# Editing a minibinder for a phage tail protein

The target is phage major tail protein 2 from Sphingomonas, possibly just one domain of it: MATERGADWRIEVKGTGDDYDPIGGEISFDWSRSSNEIDESTKDDGQYGSTSFGQQKITFRVNGNVKLPDPGLSAIASVSKASPPETIIRVTKGAIVKYEGPVAVGNFSSTHPKDGPVTYTFDMANKGAPTVDNFAAAA

The starting binder has 66 residues: SRERHIRILKEALRNVPPDAPQYNILFLNLVAAGDAESVRSIARSYPEIVERNREYLREYFPELVQ

The site spans a target helix (P71 to K81), the loop before it (L68 to D70), and a stretch of strand and loop from F108 to V118. The binder's second helix lies across this surface, with its first and fourth helices at the edges. Every structure and outcome here is a prediction, with no affinity experiment behind it.

Each mutant is built on the running best and compared with it. Edits always refer to binder residues.

## P21Y and I25T

Problem: P21 rests against the target's F108 and S109, and I25 against its L73, A77, F108 and S110. What happens with tyrosine and threonine there?

Solution: The mutant is a poorer predicted binder, and its position on the target is uncertain. Threonine probably covers the hydrophobic patch less well, though the bulky tyrosine could also be responsible.

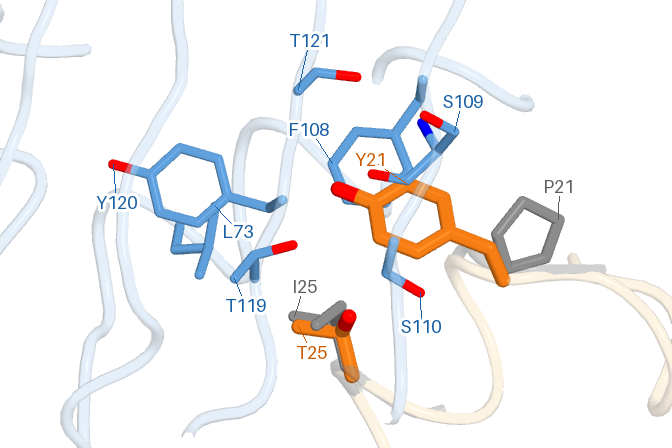
P21Y and I25T overlaid on the earlier pose near target L73, F108 and S110, with old side chains gray, new ones orange and target residues blue. In every panel, a dashed line is a polar contact in that particular model; the description keeps to bonds found in a majority of the models.

## I25V and L28Q

Problem: L28, one turn along from I25, touches the target's L68 and V118. How does the binder fare with valine at 25 and glutamine at 28?

Solution: The modelled interaction gets weaker, and no reliable pose emerges. One edit removes a carbon and the other puts an amide against nonpolar side chains, so either may erode hydrophobic contact.

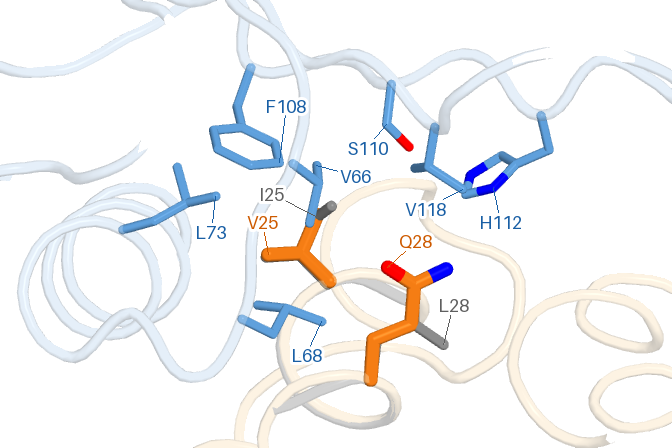
I25V and L28Q overlaid on the earlier pose near target L68, L73, F108 and V118.

## P21S

Problem: P21 lies beside the target's F108 and S109. What does serine do in its place?

Solution: It gives a poorer predicted binder with no settled placement. Proline's rigidity may help this particular design, but there are no dependable contacts to check that against.

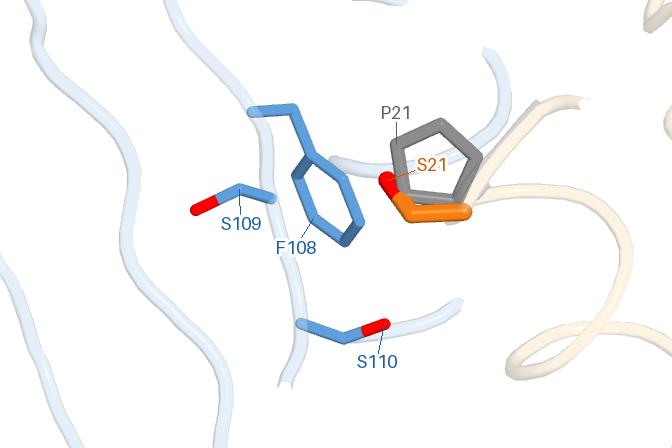
P21S overlaid on the earlier pose beside target F108, S109 and S110.

## L26Q

Problem: L26 leans on S74 and A77 of the target helix. What if it becomes glutamine?

Solution: The modelled interaction weakens and the pose becomes doubtful. A polar amide is probably a poor partner for the methyl group of A77.

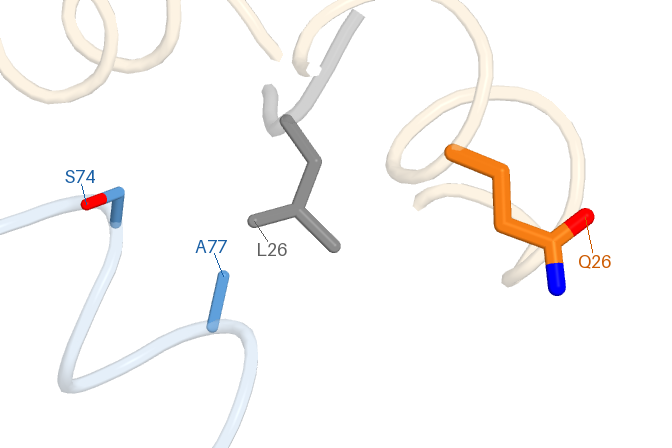
L26Q overlaid on the earlier pose beside target S74 and A77.

## H5F and Y56A

Problem: H5, in the first helix, touches the target's P71 and hydrogen-bonds to its S74. Y56, in the fourth, meets target L68. What follows from phenylalanine and alanine?

Solution: This is a far better predicted binder and becomes the running best. F5 lies against the target's P69 and P71, A56 makes no lasting contact, and binder N29 gains a hydrogen bond to S74. Aromatic rings pair well with prolines, a plausible source of the gain, but removing the tyrosine may matter too.

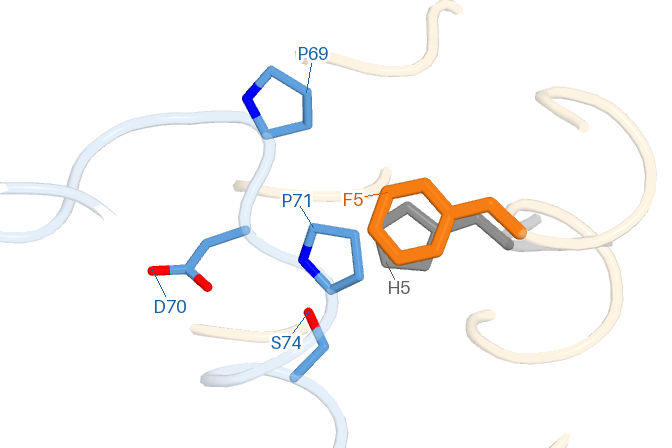
H5F beside target P69, D70, P71 and S74.

## Q22E

Problem: Q22 touches the target's A77, K81 and F108 and hydrogen-bonds to its S80. How does glutamate, similar in shape but charged, compare?

Solution: The modelled interaction gets stronger, and Q22E is carried forward. E22 keeps those contacts and fits more closely against S80, while binder N53 replaces N24 as the hydrogen-bond partner of target H112. The nearby positive K81 may favor the charge, although no salt bridge appears.

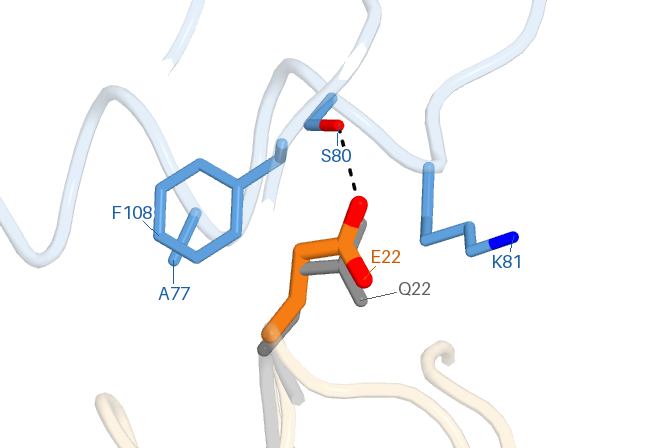
Q22E among target A77, S80, K81 and F108.

## P18R, P21S and F61M

Problem: P18 and F61 sit in loops without steady target contact, while P21 still meets the target's F108 and S109. What do arginine at 18, serine at 21 and methionine at 61 do together?

Solution: They make a better predicted binder, and all three stay. S21 keeps proline's partners, R18 and M61 make no steady contact, and binder Y60 now reaches target L68. The contacts do not clearly explain the gain. Since P21S hurt earlier, its effect seems to depend on the surrounding sequence.

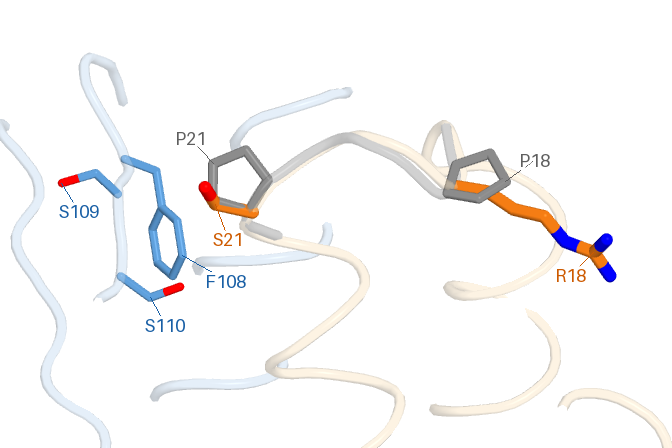
P21S and P18R, with target F108, S109 and S110.

## E22S

Problem: E22 spans the target's A77, S80, K81 and F108, with a hydrogen bond to S80. What does serine make of this spot?

Solution: The modelled interaction gets much weaker, with no trustworthy pose. Serine can hydrogen-bond, but it lacks the charge and is probably too short to bridge these residues.

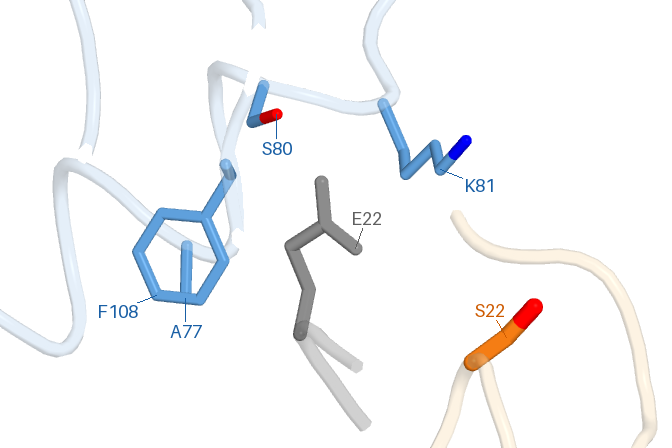
E22S overlaid on the earlier pose among target A77, S80, K81 and F108.

## R4I and F5Y

Problem: R4 hydrogen-bonds to the target's T16, and F5 covers its P69, P71 and S74. How do isoleucine and tyrosine compare?

Solution: The pair yields a far poorer predicted binder. I4 loses T16, and Y5 hydrogen-bonds to S74 and keeps P71 but leaves P69. Either loss could contribute, and new hydrogen bonds from binder S21 to target S110 do not compensate.

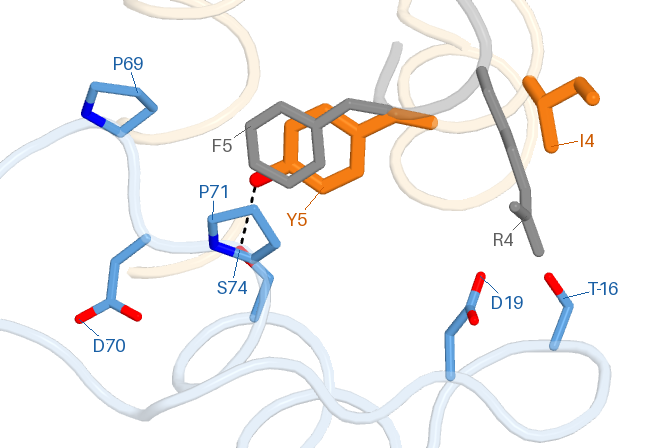
R4I and F5Y near target T16, P69, P71 and S74.

## E22T

Problem: E22 bonds to the target's S80 and touches its A77, K81 and F108. What about the branched side chain of threonine?

Solution: Again the modelled interaction is much weaker, and the placement is unreliable. Like serine, threonine is short and neutral, which suggests that this position needs reach, helped by charge.

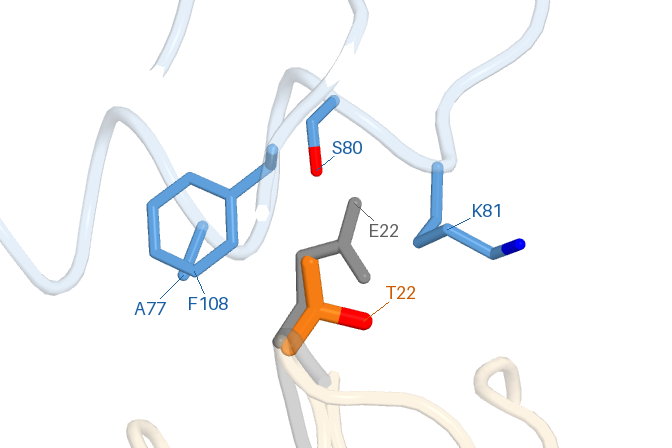
E22T with target A77, S80, K81 and F108.

## F5R, I25L and N29E

Problem: F5 sits by the target's prolines and I25 on its L73, A77 and F108 patch. N29 touches target L68 and hydrogen-bonds to S74 and the backbone of D70. What happens with arginine, leucine and glutamate, respectively?

Solution: The result is a far poorer predicted binder that finds no clear pose. Arginine removes a nonpolar ring, leucine branches differently, and glutamate brings negative charge near D70. Their effects cannot be separated.

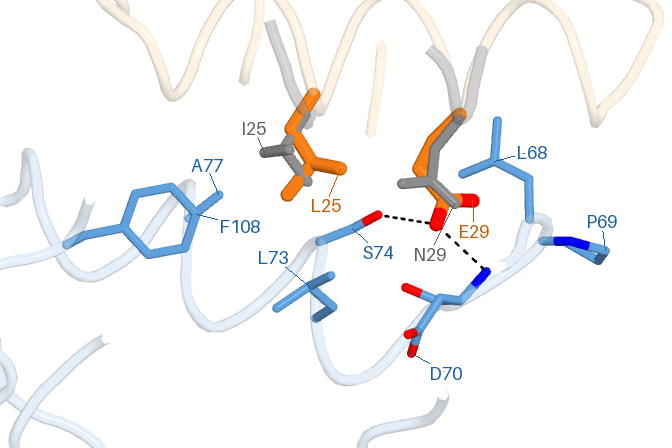
I25L and N29E near target D70, L73, S74, A77 and F108.

## L28N, A32V and N53D

Problem: L28 touches the target's L68, A32 nestles against its L68 and P69, and N53 hydrogen-bonds to its H112. How does this edit trio fare?

Solution: The modelled interaction weakens greatly, leaving the pose uncertain. As with L28Q, a polar side chain at 28 may cover L68 poorly, but valine crowding or the new charge at 53 could also be to blame.

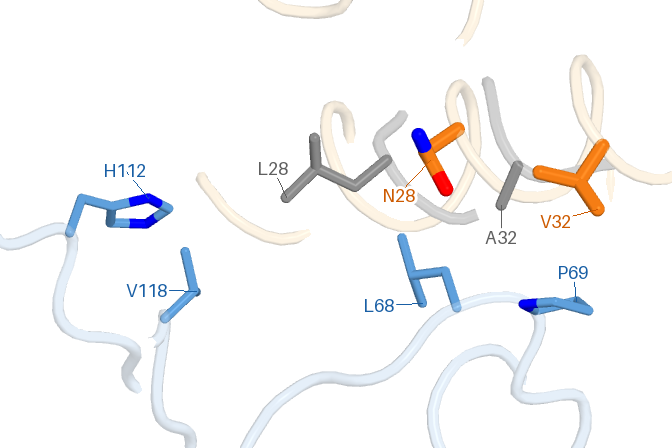
L28N and A32V near target L68, P69, H112 and V118.

## S21P

Problem: S21 contacts the target's F108 and S109. What does restoring the original proline do?

Solution: Predicted binding is about the same, so the running best keeps serine. Proline touches the same two residues. The earlier three-edit gain therefore probably owes more to P18R, F61M or both.

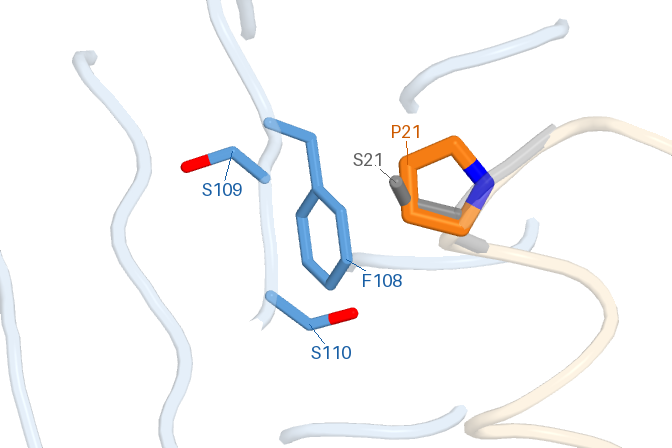
S21P beside target F108, S109 and S110.

## R4K and L26M

Problem: R4 bonds to the target's T16, and L26 rests on its S74 and A77. What comes of two conservative edits, to lysine and methionine?

Solution: The mutant is a poorer predicted binder. K4 retains the T16 bond, M26 trades S74 for S78, and binder P17 loses target K81. Leucine's branched shape may fit better, though the lysine cannot be ruled out.

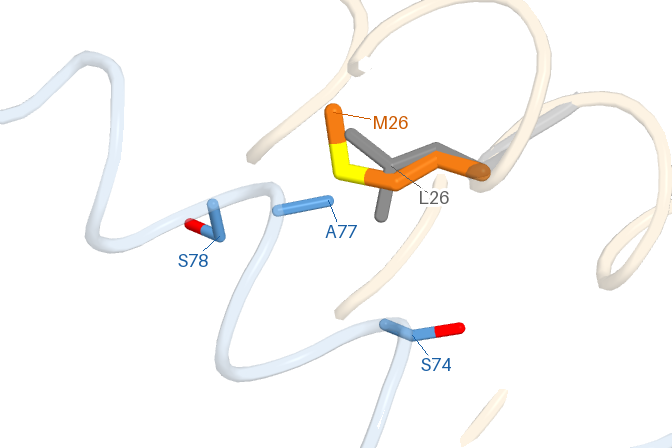
L26M beside target S74, A77 and S78.

## R4E, A12G and E22D

Problem: R4 bonds to the target's T16, A12 grazes its S78, and E22 bonds to its S80. What do a charge reversal and two shorter side chains bring?

Solution: The modelled interaction gets far weaker. Yet E4 still bonds to T16, the G12 backbone bonds to S78, and D22 keeps its S80 bond and adds a salt bridge to K81. These contacts do not explain the drop. Glycine may destabilize the first helix, or aspartate may fit less snugly.

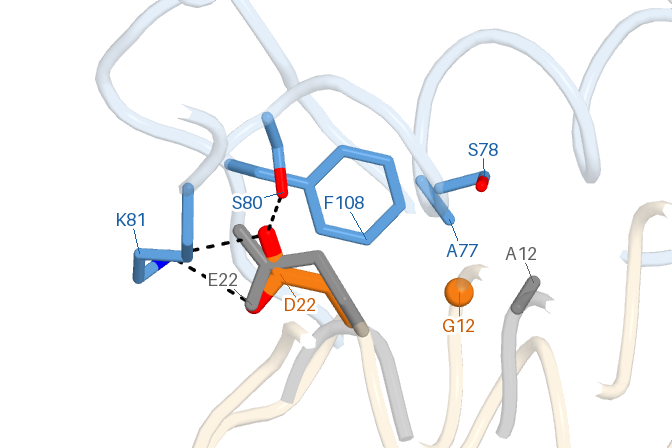
E22D and A12G near target S78, S80, K81 and F108.

## E55L and A56V

Problem: In the fourth helix, E55 only brushes the target's P113 and K114, and A56 has no steady contact. What do leucine and valine do here?

Solution: They give a better predicted binder, the new running best. L55 settles against the target's D115 and G116, and V56 lightly touches its L68 and V118. Binder R52 gains contact with target H112, while Y60 leaves L68. Added nonpolar contact and less negative charge near D115 may both help.

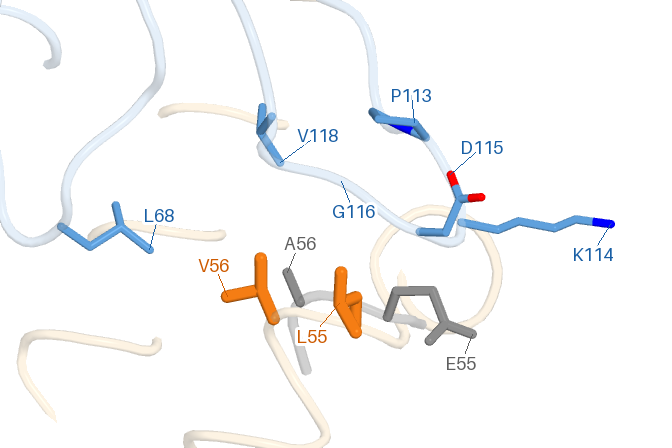
E55L and A56V near target L68, D115, G116 and V118.

## S21T and N29D

Problem: S21 meets the target's F108 and S109, while N29 touches its L68 and D70 and bonds to S74 and the D70 backbone. How do threonine and aspartate compare?

Solution: The modelled interaction gets weaker. T21 adds a hydrogen bond to target S110, D29 keeps both bonds but trades L68 for P69, and F5 loses S74. Negative charge beside D70 is a plausible cost, as with N29E, although neither edit is tested alone.

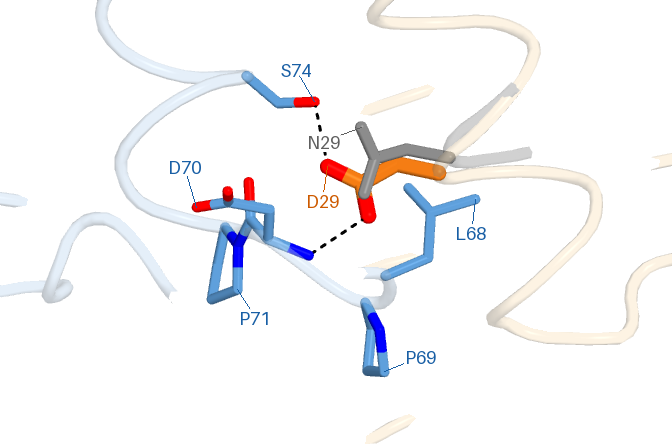
N29D near target L68, P69, D70 and S74.

## The overall best

The best design comes from the E55L and A56V mutant. Relative to the start it carries H5F, P18R, P21S, Q22E, E55L, Y56V and F61M, and it is a far better predicted binder with a confidently modelled interface.

Its sequence is: SRERFIRILKEALRNVPRDASEYNILFLNLVAAGDAESVRSIARSYPEIVERNRLVLREYMPELVQ

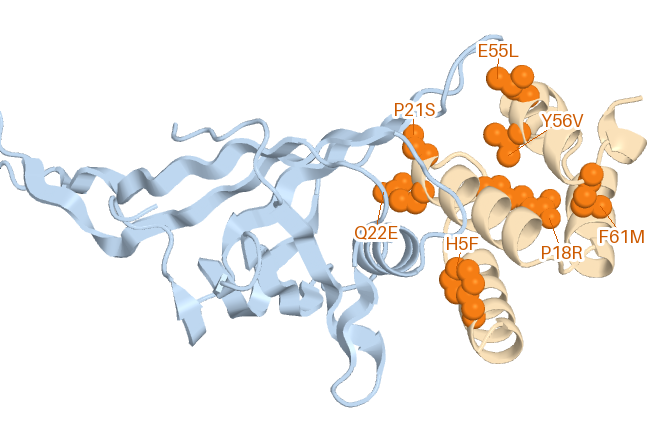
The final complex, with the target pale blue, the binder pale orange and side chains that differ from the start as orange spheres.

## What this target wants

The predictions favor a second helix with a nonpolar face: I25 on the target's L73, A77 and F108, L26 on its S74 and A77, L28 on its L68 and V118, and small A32 by its L68 and P69. Two polar residues complete that face. Glutamate at 22 reaches target S80 beside K81, and neutral asparagine at 29 bonds to S74 and the D70 backbone.

At the edges, they favor phenylalanine at 5 against target P71, and leucine and valine at 55 and 56, though these all arrive in paired edits. Position 21 accepts serine or proline once the other gains are in place.

The clearest things to avoid are serine or threonine at 22 and glutamine at 26. Evidence from combined edits also argues against reshaping I25, making 28 polar or making 29 acidic. An extra hydrogen bond or salt bridge does not by itself ensure a better predicted binder.